The target was GldH, a gliding motility lipoprotein from Flavobacterium, and the binder was a nanobody of 124 residues. The site on GldH took in the face of several strands and the loops beside them.

The target sequence, possibly one domain of the protein: MKKILFVFAMLLLISCNGKTVYSESGDVPENRWQKADIKTYEFEIDQAATQYEIEVLMSYVYGSQVRPLPLIAEITYPDGQMRSSEFSLEFKNAGEDLGDCSGDFCDIAQKIPTQETLVPGKYKLRLMHNSNEPFVANVLNLGIRVSQLND

The starting nanobody: QVQLQESGGGLVQAGGSLRLSCATSTHLDNLNAMAWFRQAPGKEREFVAVLMLLFGRPDYANSVKNRFTISRDNAKNTVYLQMNSLKPEDTAVYYCAASLRGRDYRFPEDYDNWGQGTQVTVSS

This is the structural model for those sequences.
Amino acid sequence: MKKILFVFAMLLLISCNGKTVYSESGDVPENRWQKADIKTYEFEIDQAATQYEIEVLMSYVYGSQVRPLPLIAEITYPDGQMRSSEFSLEFKNAGEDLGDCSGDFCDIAQKIPTQETLVPGKYKLRLMHNSNEPFVANVLNLGIRVSQLND
Amino acid sequence: QVQLQESGGGLVQAGGSLRLSCATSTHLDNLNAMAWFRQAPGKEREFVAVLMLLFGRPDYANSVKNRFTISRDNAKNTVYLQMNSLKPEDTAVYYCAASLRGRDYRFPEDYDNWGQGTQVTVSS
Repeated sequence: MKKILFVFAMLLLISCNGKTVYSESGDVPENRWQKADIKTYEFEIDQAATQYEIEVLMSYVYGSQVRPLPLIAEITYPDGQMRSSEFSLEFKNAGEDLGDCSGDFCDIAQKIPTQETLVPGKYKLRLMHNSNEPFVANVLNLGIRVSQLND
Repeated sequence: QVQLQESGGGLVQAGGSLRLSCATSTHLDNLNAMAWFRQAPGKEREFVAVLMLLFGRPDYANSVKNRFTISRDNAKNTVYLQMNSLKPEDTAVYYCAASLRGRDYRFPEDYDNWGQGTQVTVSS
């Protein structure tokens, strides 16, 4: 087993699938995600000593998202501390769509970067876009998924 | 290896209905898409319907749109195809397929696992 290849494979595997412990999504009114439309999610993590990840879920019209979409996730941790994560959704890599598509529609799930380990307790997550436009067009659904990663 | 088992096929008169089931050996959360394809004698396997599992969004072949409905039951790890207003041209072996990653789920090449098929026969 090649050491460099093994490290890349492990990193990719760590970012892939896990056991879903929370998932919430909903339609975007008129397929336009307004800047003032802050999506709020509340969830609970119940097991210690396990890695978790949070992903943004989006469905969109194929080809409609040509630039990375800047997002802000504000996370209130169980101890009441609030932290912001600024990141971008990536829709293309070298001209190829990153979404899972059928016909005119694509789905994507991408990790929200967190700088701290997620501990057991109750969380509140507020999600908003930080693009220069008042809304993001051609967005059908938004949500988050919290997954327990395999040990 | 994900195992798929179709059921619910049979003989029905034109205008009738059938519901096909596809049970999987894994949780549906582990899959990106589940689909139905069909193959009539002497023809190539053709796309019927797909359920994009992340949001539960369906997509259909034009020939079955508004007559067939794909759905799921996560508790049973099962996907269904409700077939209404059946026509003799719907006669085929129906195959369930599952995919972990694909670029265009209307093509059979984007599916990793297949069921054995179930016969649907629509008499005129």

Residues are numbered sequentially along each chain, not by an antibody scheme. All structures and binding changes here are computational predictions, not observations.

At the start, the nanobody's CDR2 lay across the target's strands around L57 and D107, while CDR1 and CDR3 met the stretch from E96 to C101. Each step was made on the incumbent, the best design so far, and compared with it.

The first step paired R103->G with Y105->K in CDR3, and modeling suggested a large gain in affinity. The binder's R103 had formed a salt bridge with the target's E96. Glycine gave that up and made backbone-to-backbone hydrogen bonds with the target's G99 and C101, perhaps because it let the loop lie closer. K105 kept the tyrosine's contact with the target's D100 and backbone bond to C101, and added a salt bridge to D100. The binder's D59 also picked up a hydrogen bond to the backbone of the target's G103. The credit could not be divided between the changes, and both went into the new incumbent.

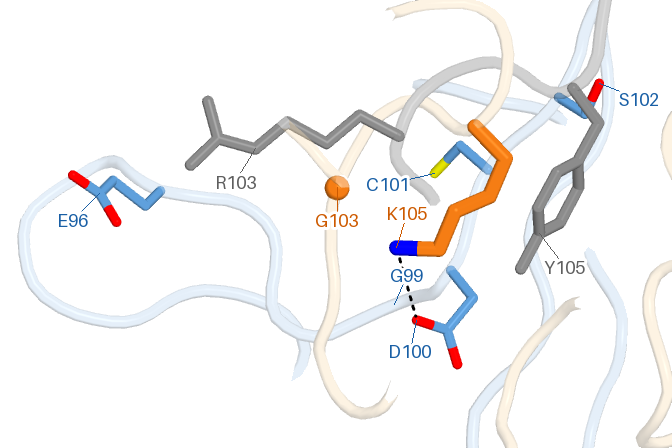
R103->G and Y105->K near the target's E96, G99, D100 and C101, with old side chains in gray, new ones in orange and target residues in blue. These views use one predicted model apiece and draw its polar contacts as dashes; the text counts only contacts that most of the models share.

F55->L, in CDR2, was predicted to be harmful to binding. The phenylalanine had rested against the target's S25, L57, M58, S59, D107 and N141, whereas leucine reached only L57, S59 and D107. New contacts from the binder's R57 and R106 did not make up the difference. A broad ring seemed to cover this patch better than a branched chain, and F55 stayed.

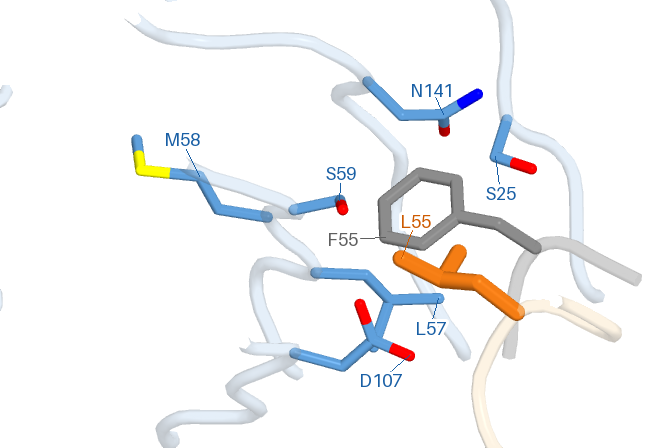
F55->L beside the target's S25, L57, M58, S59, D107 and N141.

For the T26->Y variant, the computed affinity held steady. Neither side chain at this CDR1 position made lasting contact with the target, so the incumbent was kept.

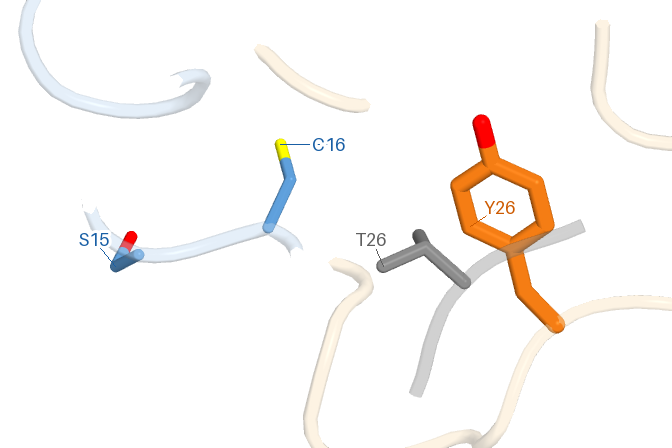
T26->Y with the target's S15 and C16.

The predicted outcome for D59->N, in CDR2, was a loss. The aspartate had sat against the target's S102 and hydrogen-bonded to both it and the backbone of the target's G103. Asparagine kept only the bond to S102, and the binder's own G103 lost its backbone bond to the target's G99. As the side chains are nearly the same size, the likely difference was that a charged carboxylate accepts hydrogen bonds better than an amide. D59 was retained.

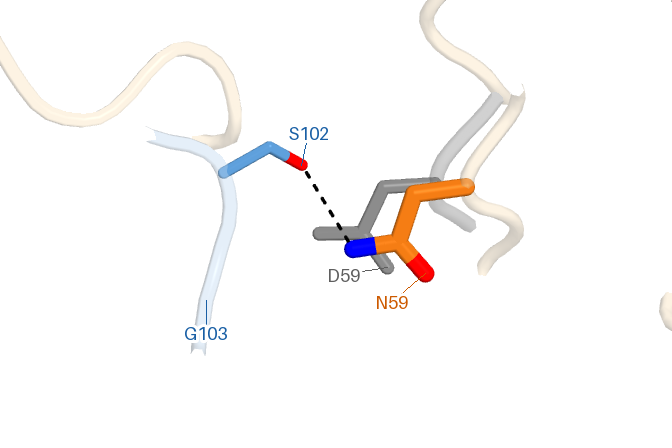
D59->N next to the target's S102 and G103.

When L54->D and G103->S were made together, predicted binding went down sharply, and the complex could no longer be modeled with confidence. The binder's L54 had nestled against the target's L57, D107, I108 and A109, where an aspartate would put a charge among hydrophobic groups and beside another acid. Serine at binder position 103 might have disturbed the backbone bonds to the target's G99 and C101. Either could have been responsible, and neither was kept.

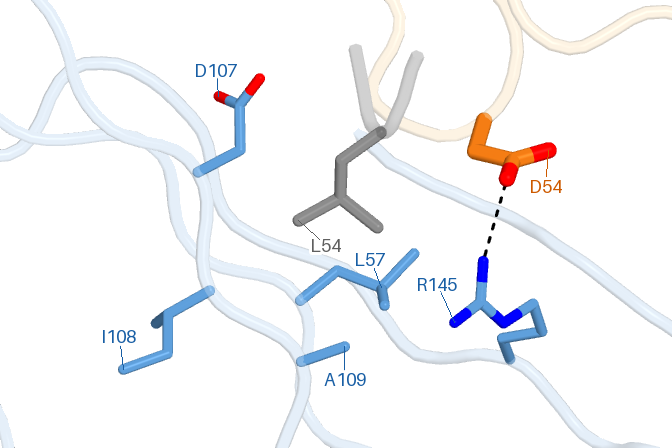
L54->D among the target's L57, D107, I108, A109 and R145.

R57->Y, in CDR2, yielded a binder expected to grip the target far less firmly. The arginine had lain against the target's F105, hydrogen-bonded to its backbone and formed a salt bridge with D107. Tyrosine preserved only the packing, which suggested that a positive partner for D107 mattered. The change was dropped.

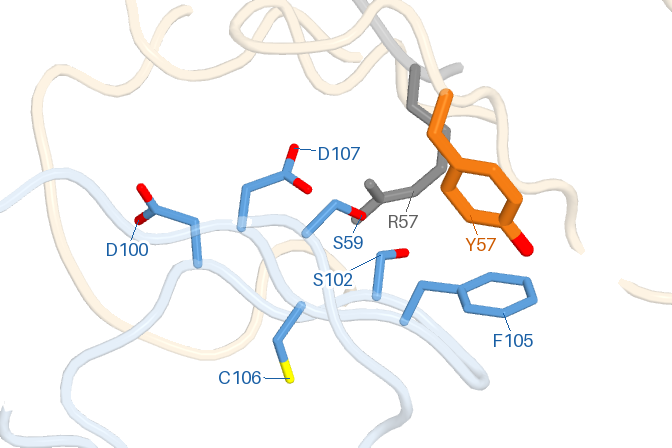
R57->Y near the target's F105 and D107.

Modeling suggested that, upon V50->F, the binder lost a great deal of affinity. Both side chains only grazed the target's S102, but their CDR2 neighbors suffered: M52 lost contact with the target's C101, and D59 lost its packing and hydrogen bond with S102. The bulky ring probably crowded them out of place, and V50 remained.

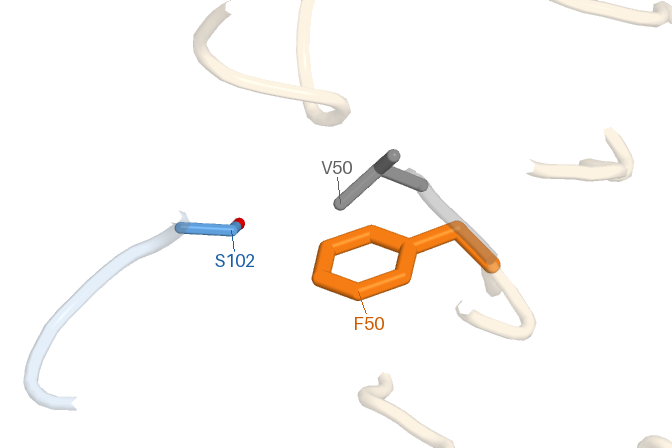
V50->F beside the target's S102.

D59->T was harmful to binding in the model. Like asparagine, threonine held on to the hydrogen bond with the target's S102, but lost the close fit against it and the bond to the backbone of the target's G103. Both neutral replacements thus pointed to the value of the carboxylate, which stayed.

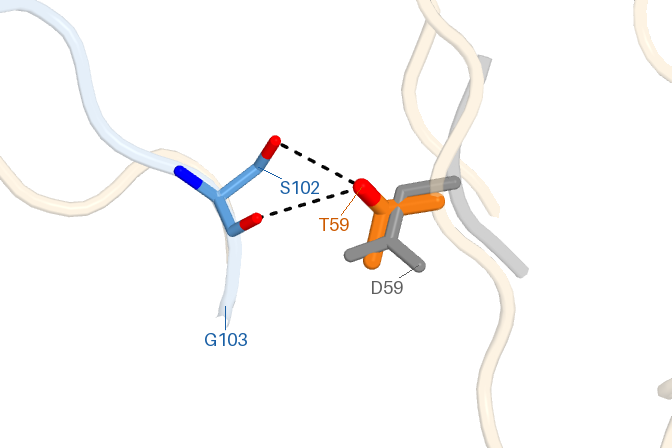
D59->T next to the target's S102 and G103.

With N30->Q in CDR1, the predicted affinity was essentially unchanged. Asparagine had brushed the target's C16 and G18, and the longer glutamine brushed N17 and G18. One faint contact replaced another, and the incumbent stood.

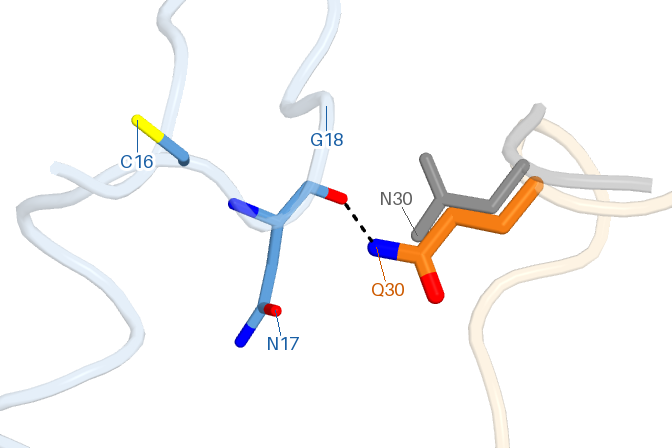
N30->Q near the target's C16, N17 and G18.

The computed outcome for N30->S was a wash. The shorter serine had no persistent contact with the target, so the asparagine's light touch on C16 and G18 apparently contributed little. N30 was left in place.

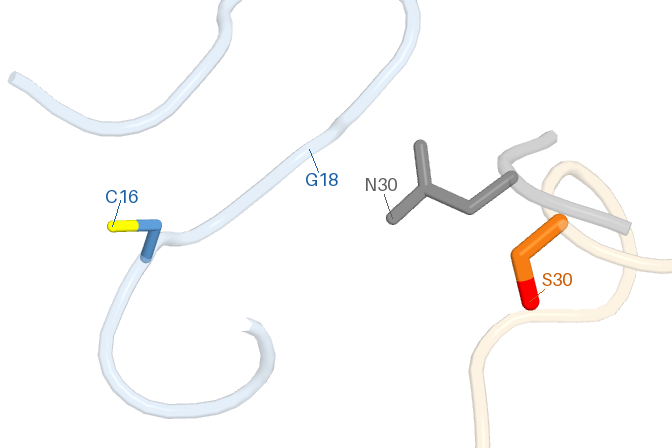
N30->S with the target's C16 and G18.

When M52->R was made in CDR2, predicted binding went up. Methionine had simply rested against the target's D100, C101 and S102. Arginine lay along D100, C101 and F105, hydrogen-bonded to S102 and the backbone of D100, and formed a salt bridge with D107. In exchange, the binder's R57 lost its own packing against F105 and bridge to D107, and its G102 lost a backbone hydrogen bond to D100. R52 seemed to take over part of R57's job while tying in more of this acidic stretch, and the variant became the incumbent.

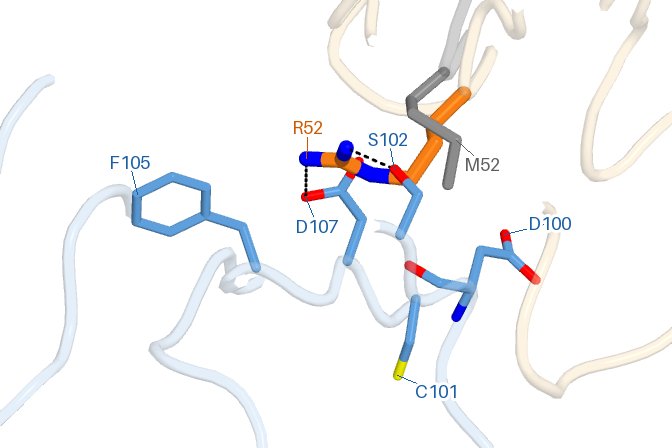
M52->R among the target's D100, C101, S102, F105 and D107.

F55->H gave a binder predicted to hold the target far more weakly, and no reliable bound arrangement emerged. The phenylalanine had been covering the target's L57, M58, S59, D107 and N141. Histidine is aromatic but smaller and more polar. Taken with the leucine result, this implied that the position needed both breadth and hydrophobicity, and F55 was kept.

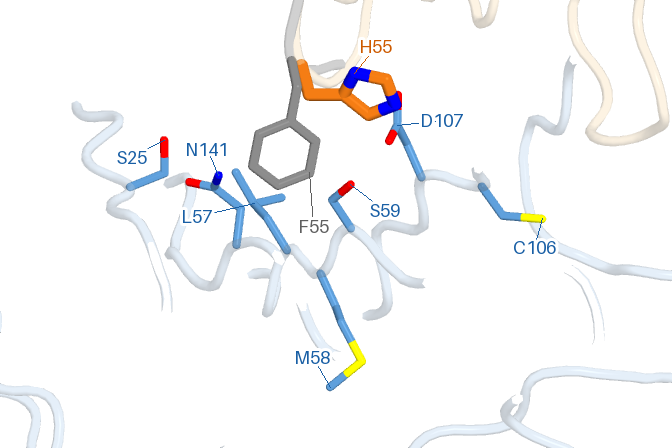
F55->H, laid onto the earlier design's pose, near the target's L57, M58, S59, D107 and N141.

Modeling indicated that R106->F, in CDR3, cost the binder much of its affinity. Arginine had only skimmed the target's S102 and G103, and phenylalanine skimmed S102, but the whole binder shifted. Its D29 met the target's T20 and its R57 bonded to S59 and D107, while N32 lost its packing against D100, and R52 against D100 and C101. The slight contacts at position 106 did not explain the movement. The change was discarded.

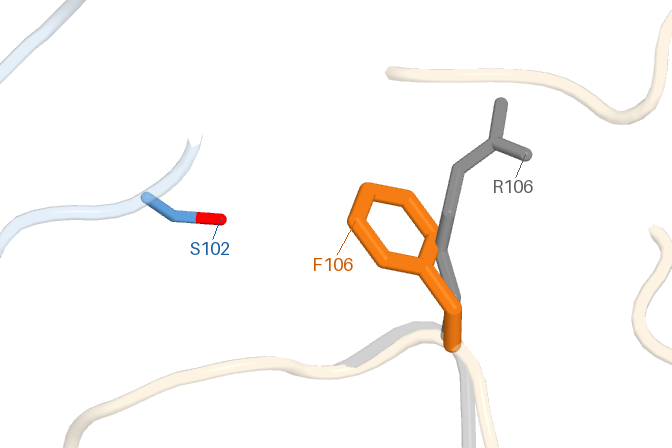
R106->F beside the target's S102, with the old binder laid onto the new pose.

K105->H was predicted to be very damaging, leaving the binder's placement uncertain. The lysine had lain against the target's D100 and C101, with a salt bridge to the former and a backbone bond to the latter. Histidine, shorter and mostly uncharged, probably could not sustain the bridge. Since tyrosine had sat here in the starting design without any charge, that may not have been the whole story. K105 stayed.

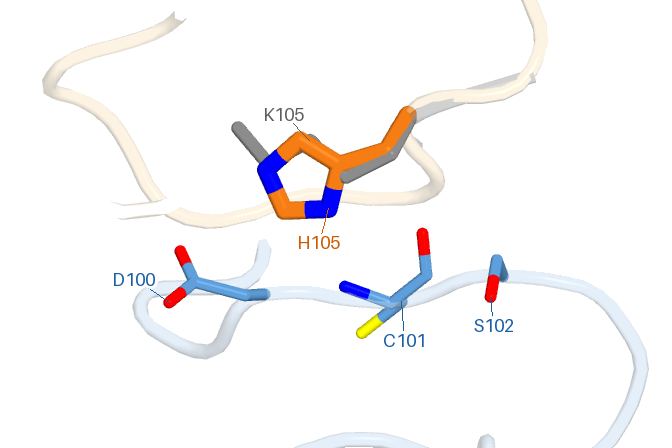
K105->H, laid onto the earlier design's pose, near the target's D100, C101 and S102.

For the N32->R variant, the computed affinity improved. This CDR1 asparagine had touched and hydrogen-bonded to the target's D100. Arginine kept the contact, formed a salt bridge with D100 and reached the backbone of the target's L98 with a hydrogen bond. Its length and charge appeared to suit the acidic surroundings, and it joined the incumbent.

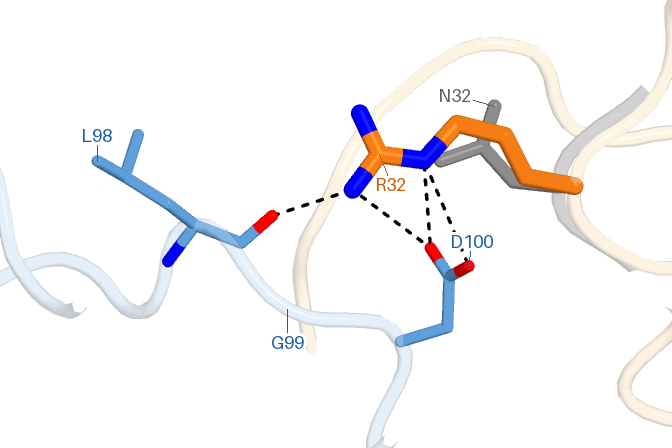
N32->R beside the target's L98, G99 and D100.

The best design overall carried N32->R, M52->R, R103->G and Y105->K. It was predicted to bind far better than the starting nanobody, with a confidently modeled interface.

Its sequence: QVQLQESGGGLVQAGGSLRLSCATSTHLDNLRAMAWFRQAPGKEREFVAVLRLLFGRPDYANSVKNRFTISRDNAKNTVYLQMNSLKPEDTAVYYCAASLRGGDKRFPEDYDNWGQGTQVTVSS

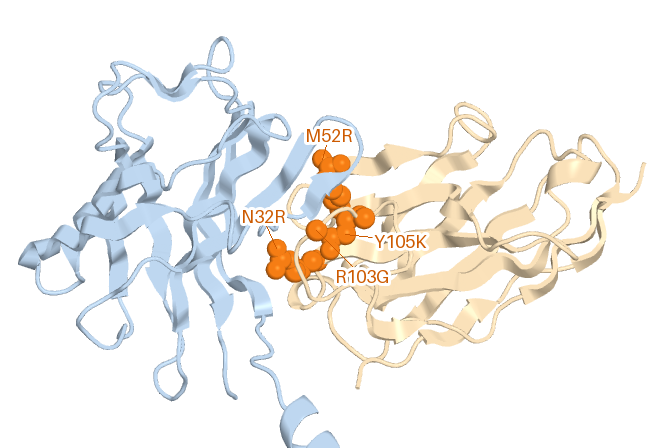
The whole final complex, with the target in pale blue, the binder in pale orange and side chains that differ from the start as orange spheres.

The predictions favored long, positive side chains facing the target's acids: R32 and K105 at D100, and R52 at D107. They favored a carboxylate at binder position 59 for the target's S102 and G103, and a large hydrophobic ring at position 55 over the target's L57 and M58. The binder's L54 supplied neighboring hydrophobic contact and its G103 paired backbone to backbone with the target's G99 and C101, though neither was tested alone.

The model disfavored smaller or more polar side chains at binder position 55, neutral ones at 59, histidine at 105, and aromatic rings at 50, 57 and 106. Positions 26 and 30 tolerated the changes tried, although N30 hydrogen-bonded to the target's N17 and G18 in the final complex. Above all, the predictions favored a binder that met the target's D100 to D107 stretch with complementary charges and hydrogen bonds while keeping the adjacent hydrophobic patch covered.